The target was a UPF0033 domain-containing protein from Alphaproteobacteria, and the sequence used may represent only one domain of it. The binding site combined an exposed strand (leucines alternating with aspartates), the adjoining loops and one face of a helix. The binder was a 126-residue nanobody.

Target sequence: MLGYPSKLDAEQLDLDLKGLKCPITILQTKKVLREMNVGELVKVQATDPATVRDFKLLCKTGGHKLLSSSDLDGVFTFVIKKGE

Starting nanobody sequence: QVQLQESGGGLVQAGGSLTLSCAVSGLSFSRYMMGWFRQAPGKEREFVAAIIKIFDITYYTDSVKGRFTISRDNAKNTVFLQMNSLKPEDTAVYYCAAGRYLTLNGDIRASQFKYWGQGTQVTVSS

Here is the predicted structure of the unmutated complex.
Amino acid sequence: MLGYPSKLDAEQLDLDLKGLKCPITILQTKKVLREMNVGELVKVQATDPATVRDFKLLCKTGGHKLLSSSDLDGVFTFVIKKGE
Amino acid sequence: QVQLQESGGGLVQAGGSLTLSCAVSGLSFSRYMMGWFRQAPGKEREFVAAIIKIFDITYYTDSVKGRFTISRDNAKNTVFLQMNSLKPEDTAVYYCAAGRYLTLNGDIRASQFKYWGQGTQVTVSS
């Protein structure tokens, strides 16, 4: 319990968008965020390079927090916290 | 505590029908992928059907398309598998499963499901 909630890993949503492209990536991420409670996390994986800019904008305009963004061999991983 | 309990299995003649039910407790359906898998003797567990409510989408393995239908009743917290035109090769233990892994690329694997039922036997005689 090292300051990171242990229940987060057990109840975290994973969203796999690998192989999909804009606008499907953004539209489906919005659907998932709409169903989430404030403060919950979703980990999103994508391969479309446009997601790097698009998810930053989505979080900024939608009031969500983009907690991390990484790129490993063309697989982008985002952790998004549902905002108000 | 999450629990999945299958029912509705049994013995049926080829060409017949069965409806499997999966009673679900301890989770909210809206954020889970619900699925059915099956395992015949001597074979690996294989994907049959899945439903993802958020995306309003269903997936089926090729061998059951047109014969099986996955559905859900949110008021009863129950997932169903309607099996029509059953064949002897459909004989297996059928498992209900739930996962927090949501996909739109159609790559459905057992490793994506965290919760599993105990299974119900379906036997199709010739």

Residues were numbered sequentially along each chain, not by an antibody scheme. All structures, and all judgments of whether binding rose, fell or held steady, came from computation rather than measurement.

In the starting model, nanobody CDR3 ran along the target strand, with R100 and L102 pairing through their backbones with target D14 and D16. Nanobody Y101 and N105 hydrogen-bonded to D16, and L104 rested against target L20 and Q28. In CDR2, I54 and F55 covered the target helix from Q28 to E35, while R31 in CDR1 formed a salt bridge with target E40. Each candidate was built from, and compared with, the best design to that point, termed the parent.

## Candidate 1: L102F

L102F, in CDR3, was predicted to stabilize the complex. Phenylalanine kept the backbone hydrogen bonds to target D14 and D16 and added side-chain contact with target L13, while nanobody L104 gained contact with target L17. The larger ring probably covered more of the strand's hydrophobic surface without disturbing the pairing. This candidate became the parent.

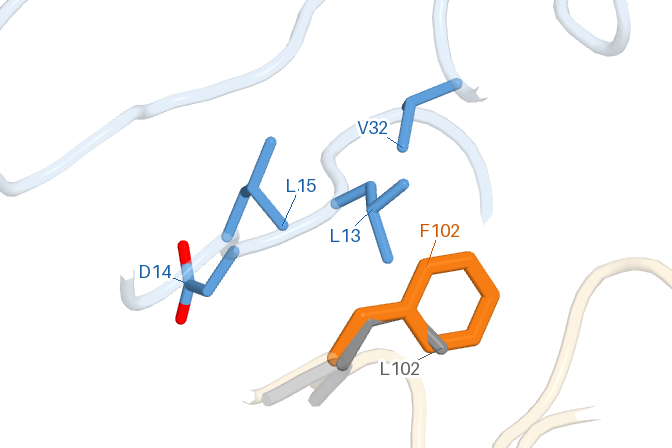
L102F near target L13, D14, L15 and V32, with the old side chain in gray, the new one in orange and target residues in blue. Throughout, dashed lines are the polar contacts of just the one model drawn; the text goes by what most predictions agree on, which may be fewer bonds.

## Candidate 2: Y101R

Computed binding fell sharply with Y101R in CDR3. Tyrosine had lain across target D14 and D16 and hydrogen-bonded to D16, whereas arginine engaged only D14, through packing and a salt bridge. Nanobody L104 also shifted from target L20 to L15. Although a positive charge looks suited to these aspartates, it apparently could not replace the tyrosine's fit, even with an added salt bridge from nanobody R100 to target E40.

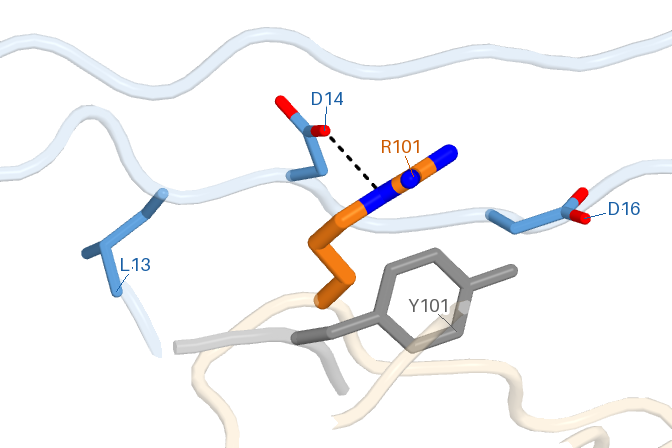
Y101R beside target L13, D14 and D16.

## Candidate 3: R31K/D107S

R31K/D107S, spanning CDR1 and CDR3, was predicted to be deleterious. Position 31 traded its salt bridge with target E40 for a hydrogen bond to target N37, and nanobody L104 lost contact with target L17. Serine at 107 removed a negative charge near target D16 but formed no lasting contact. The lost salt bridge may have outweighed any relief of repulsion, though the substitutions were not separated.

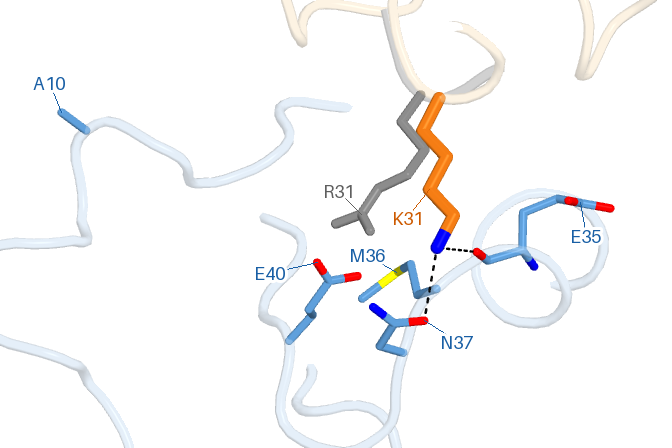
R31K with target E35, M36, N37 and E40.

## Candidate 4: R100G/F102L

The CDR3 pair R100G/F102L ranked lower than the parent. Backbone pairing survived, but neither new residue touched target L13, as both old ones had; leucine met target V32 instead. Nanobody Y101 also lost its packing against target D14, and L104 its contact with L17. Reduced coverage of the strand was a plausible cause, perhaps compounded by glycine's flexibility.

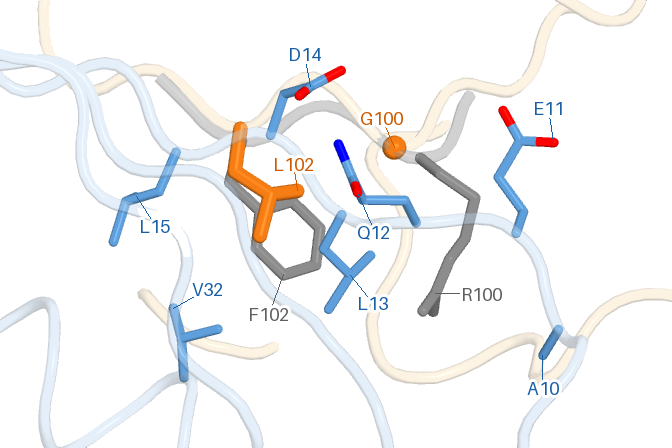
R100G and F102L with target L13, D14, L15 and V32.

## Candidate 5: F102R/T103Y

F102R/T103Y, both in CDR3, was predicted to destabilize the complex severely. In the parent, F102 paired with the target strand and lay against L13, while T103 only grazed target D16. The candidate could not be placed reliably, so its contacts were unknown. A charge in hydrophobic surroundings, added bulk beside the strand, or both may have been responsible.

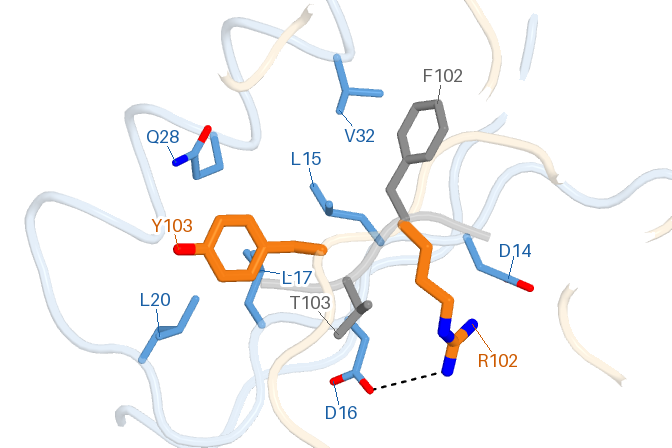
F102R and T103Y near target D14, L15, D16, L17 and V32.

## Candidate 6: F55E/Y101F

F55E in CDR2 together with Y101F in CDR3 was predicted to be highly damaging. No dependable binding geometry emerged. F55 had rested on target L15, Q28, K31 and V32, a largely nonpolar surface on which a carboxylate would probably be poorly accommodated. Phenylalanine at 101 lacked the hydroxyl for hydrogen bonding to target D16. Either change could have contributed.

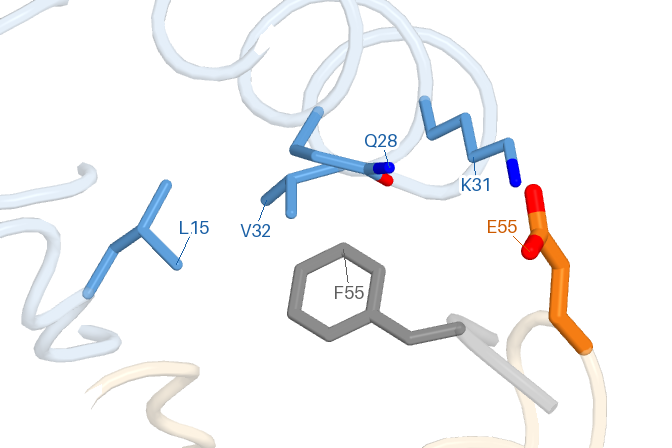
F55E, with the variant superimposed on the parent's pose, near target L15, Q28, K31 and V32.

## Candidate 7: F102Y/I108V

Computed binding went up with F102Y/I108V in CDR3. Tyrosine preserved the packing on target L13 and the backbone bonds to D14 and D16, and neither residue at 108 contacted the target consistently. The contacts therefore did not explain the gain, which could not be assigned to either substitution. Both were carried into the new parent.

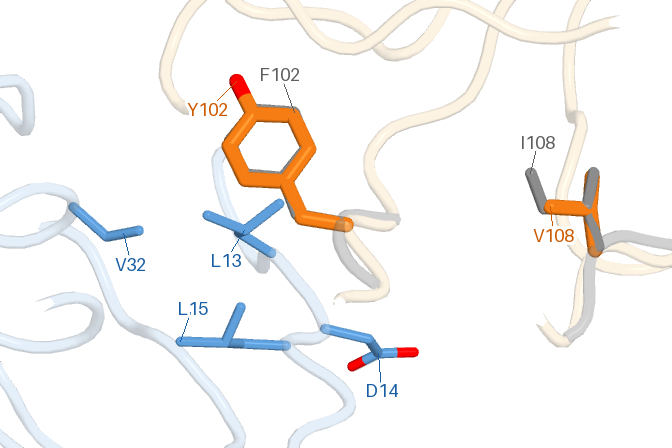
F102Y and I108V, shown with target L13, D14, L15 and V32.

## Candidate 8: F55V/Y101R

F55V/Y101R, in CDR2 and CDR3, ranked far below the parent. Valine retained contact with target K31 but not L15, Q28 or V32. Arginine formed a salt bridge with target D16 and a hydrogen bond to Q45, yet also approached the like-charged K18. Nanobody I54 lost target K31, and L104 again moved from L20 to L15. The new polar contacts evidently did not offset the removal of the aromatic rings.

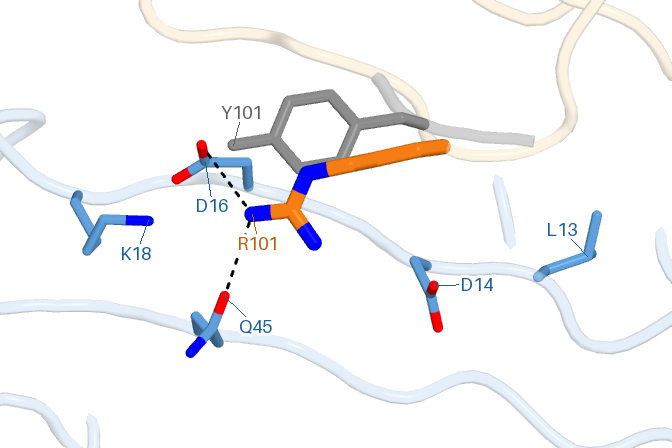
Y101R among target D14, D16, K18 and Q45.

## Candidate 9: Y101E/T103V

A large drop in binding was computed for Y101E/T103V in CDR3. The model gave no trustworthy arrangement of the complex. Glutamate replaced the tyrosine that had bridged target D14 and D16, so repulsion among carboxylates was a likely factor. T103 had made only marginal contact with D16, but a contribution from valine could not be excluded.

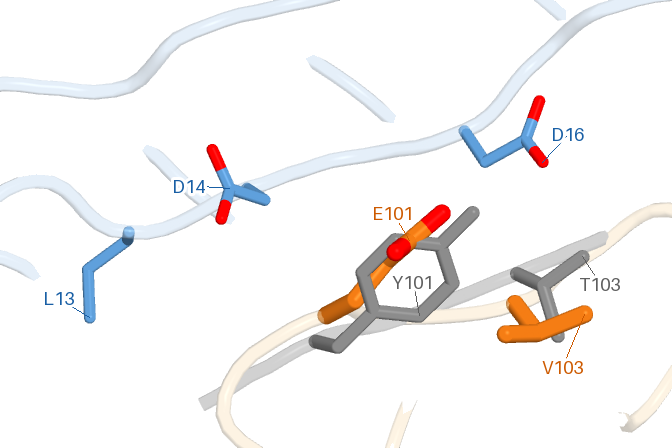
Y101E and T103V near target L13, D14 and D16.

## Candidate 10: Y101V

Y101V was predicted to be strongly deleterious. Valine still touched target D14 but neither packed against nor hydrogen-bonded to D16, which instead formed a salt bridge with nanobody R109. Elsewhere, nanobody I54, F55 and L104 lost contact with target K31, L15 and L20, respectively. Such widespread changes from a single substitution suggested that Y101 helped seat both CDR2 and CDR3.

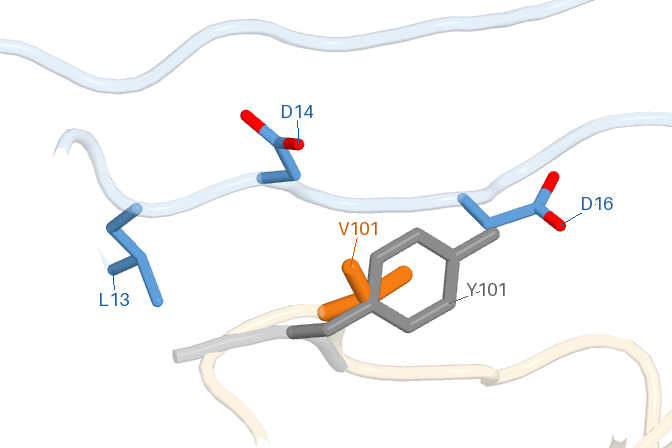
Y101V next to target L13, D14 and D16.

## Candidate 11: R31Y/N105K

R31Y/N105K, in CDR1 and CDR3, was predicted to destabilize the complex markedly. Tyrosine gave up the salt bridge with target E40 but made extensive packing and hydrogen-bond contacts around E35, M36, N37 and E40. Lysine at 105 merely brushed target K18 and G19, forfeiting asparagine's hydrogen bonds to D16 and the K18 backbone. Nanobody L104 also lost its backbone bond to D16 and its contact with L17. Loosening of this end of CDR3 may have outweighed the new CDR1 contacts.

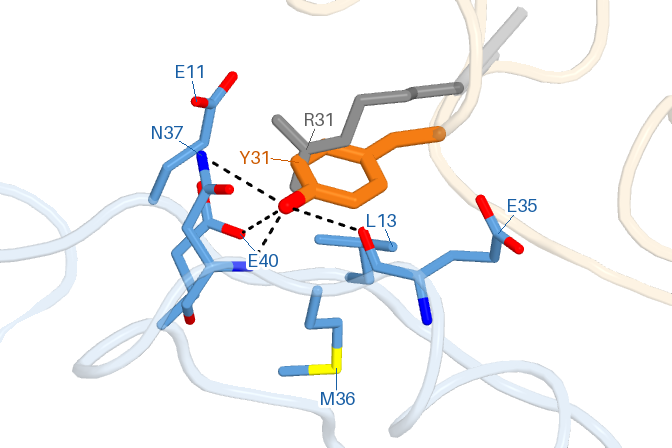
R31Y with target E35, M36, N37 and E40.

## Candidate 12: R31K/F55V

Computed binding went down steeply with R31K/F55V, in CDR1 and CDR2. Lysine lay near target E40 without reproducing the salt bridge, and valine kept only target K31 from the surface phenylalanine had covered. Nanobody Y101, though unchanged, lost its hydrogen bond to target D16; I54 left target K31, and L104 moved from L20 to L15. Shortening these side chains appeared to disturb CDR3 as well.

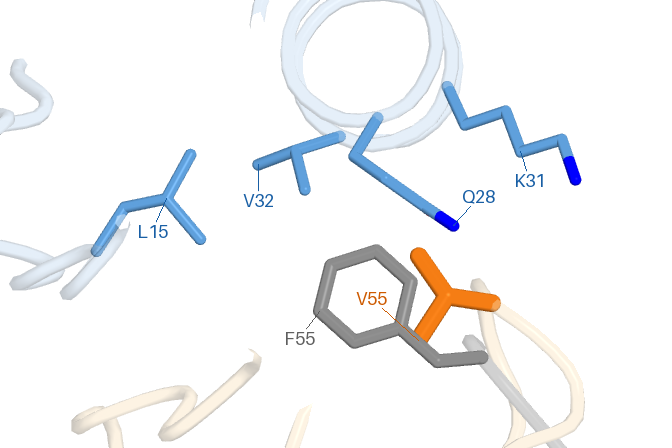
F55V facing target L15, Q28, K31 and V32.

## Candidate 13: F29I/I54V

F29I/I54V, in CDR1 and CDR2, was predicted to be advantageous. Position 29 had no persistent target contact before or after. Valine at 54 packed on target K31, V32 and E35 as isoleucine had, although a backbone hydrogen bond to K31 disappeared. The contacts offered no clear reason for the gain; an effect on loop shape was possible. The pair was retained, and this candidate became the parent.

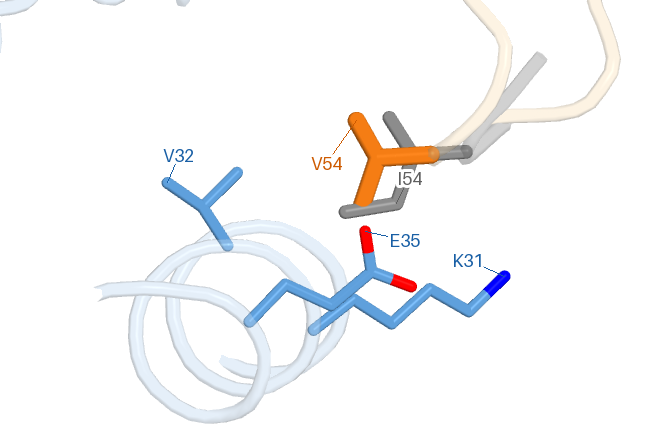
I54V against target K31, V32 and E35.

## Candidate 14: V54I/Y102L

V54I/Y102L, which restored the starting residues at these CDR2 and CDR3 positions, ranked lower. Isoleucine touched the same helix residues as valine. Leucine kept the backbone pairing and contact with target L13 but did not reach V32, which Y102 touched in this parent. Together with candidates 1 and 4, this supported an aromatic residue at 102, although position 54 may also have contributed.

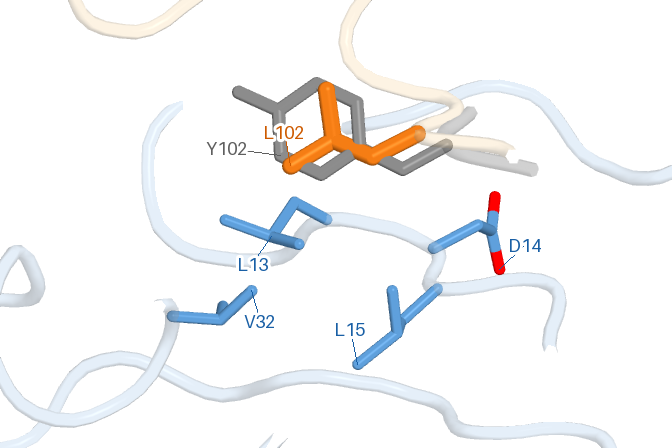
Y102L with target L13, D14, L15 and V32.

## Candidate 15: K53Y

K53Y, in CDR2, was predicted to be neutral. The parent's lysine formed a salt bridge with target E35, whereas tyrosine made no stable contact, and nanobody R100 lost its packing on target E11. The salt bridge thus seemed to contribute little, perhaps because it was exposed to solvent. The parent was kept.

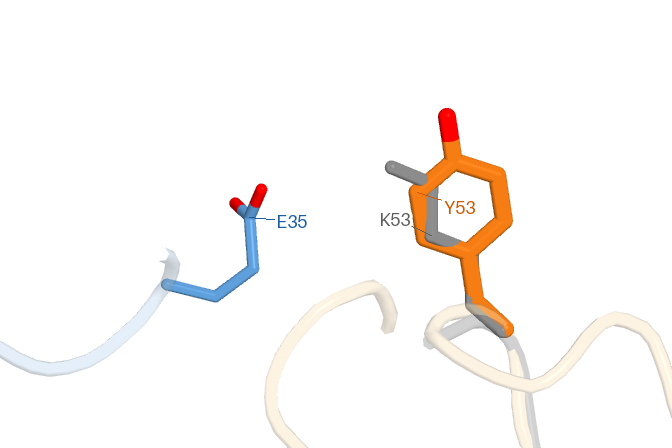
K53Y near target E35.

## Candidate 16: R31K/F55V

On the current parent, R31K/F55V was again predicted to be damaging, though by a smaller margin than in candidate 12. Lysine lost the salt bridge with target E40 and only skimmed N37. Valine touched target Q28 and K31 but not L15 or V32. As before, nanobody position 54 lost target K31, Y101 lost its hydrogen bond to D16, and L104 exchanged L20 for L15, suggesting the same rearrangement in both backgrounds.

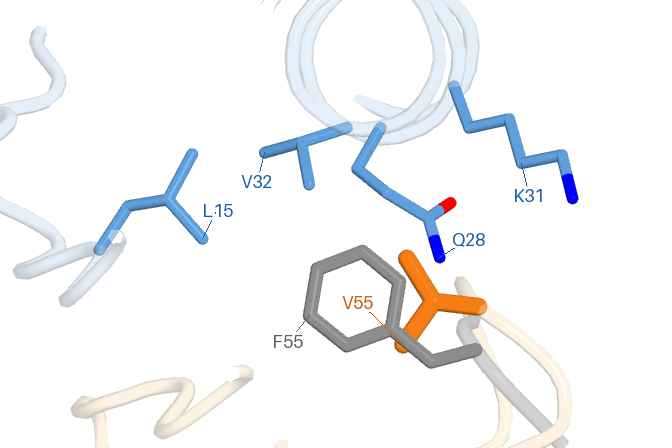
F55V alongside target L15, Q28, K31 and V32.

## Candidate 17: Y32F/Y101W

Y32F/Y101W, in CDR1 and CDR3, ranked much lower than the parent. Phenylalanine at 32 lost only a faint contact with target E11. Tryptophan still packed on target D14 and D16 but made no hydrogen bond to D16, and nanobody L104 again slipped from target L20 to L15. An aromatic ring alone therefore seemed insufficient at 101, although Y32F was not tested separately.

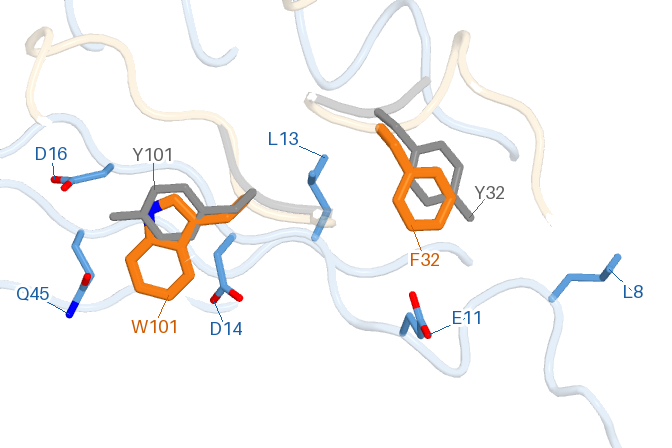
Y32F and Y101W with target E11, L13, D14 and D16.

## Final design and target preferences

Candidate 13 was the best design overall. It carried F29I/I54V/L102Y/I108V, had a confidently modelled interface, and was predicted to bind far better than the starting nanobody.

Final sequence: QVQLQESGGGLVQAGGSLTLSCAVSGLSISRYMMGWFRQAPGKEREFVAAIIKVFDITYYTDSVKGRFTISRDNAKNTVFLQMNSLKPEDTAVYYCAAGRYYTLNGDVRASQFKYWGQGTQVTVSS

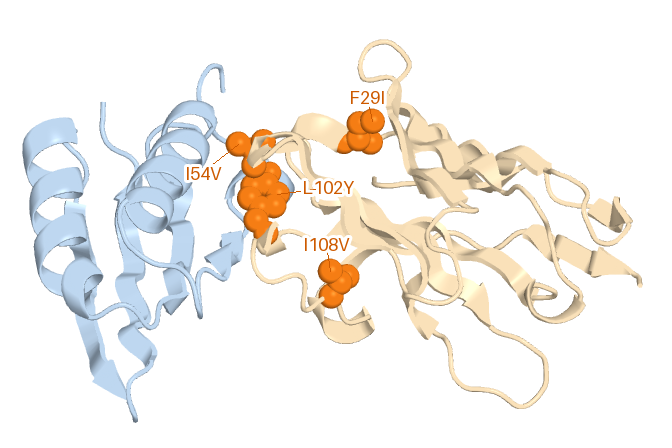
The final complex, with the target in pale blue, the nanobody in pale orange and side chains that differ from the start as orange spheres.

The predictions favored a CDR3 that paired with the target strand at D14 and D16 through the backbones of nanobody positions 100, 102 and 104. Tyrosine was preferred at 101, where it both covered the aspartates and hydrogen-bonded to D16; every candidate replacing it ranked far lower. Position 102 favored phenylalanine or tyrosine against target L13. The better designs also kept N105 bonded to target D16 and K18, and L104 against L17 and L20. A shift of L104 from L20 to L15 repeatedly accompanied lower computed binding.

Around the helix, the predictions favored nanobody F55 over target L15 and V32, a compact hydrophobic residue at 54, and R31 reaching target E40, although none of these positions was varied alone. The K53 salt bridge appeared dispensable. Changes to avoid, on this evidence, were small or acidic residues at 55, charged residues at 101 or 102, and new polar contacts gained at the expense of aromatic packing or the hydrogen bonds to target D16.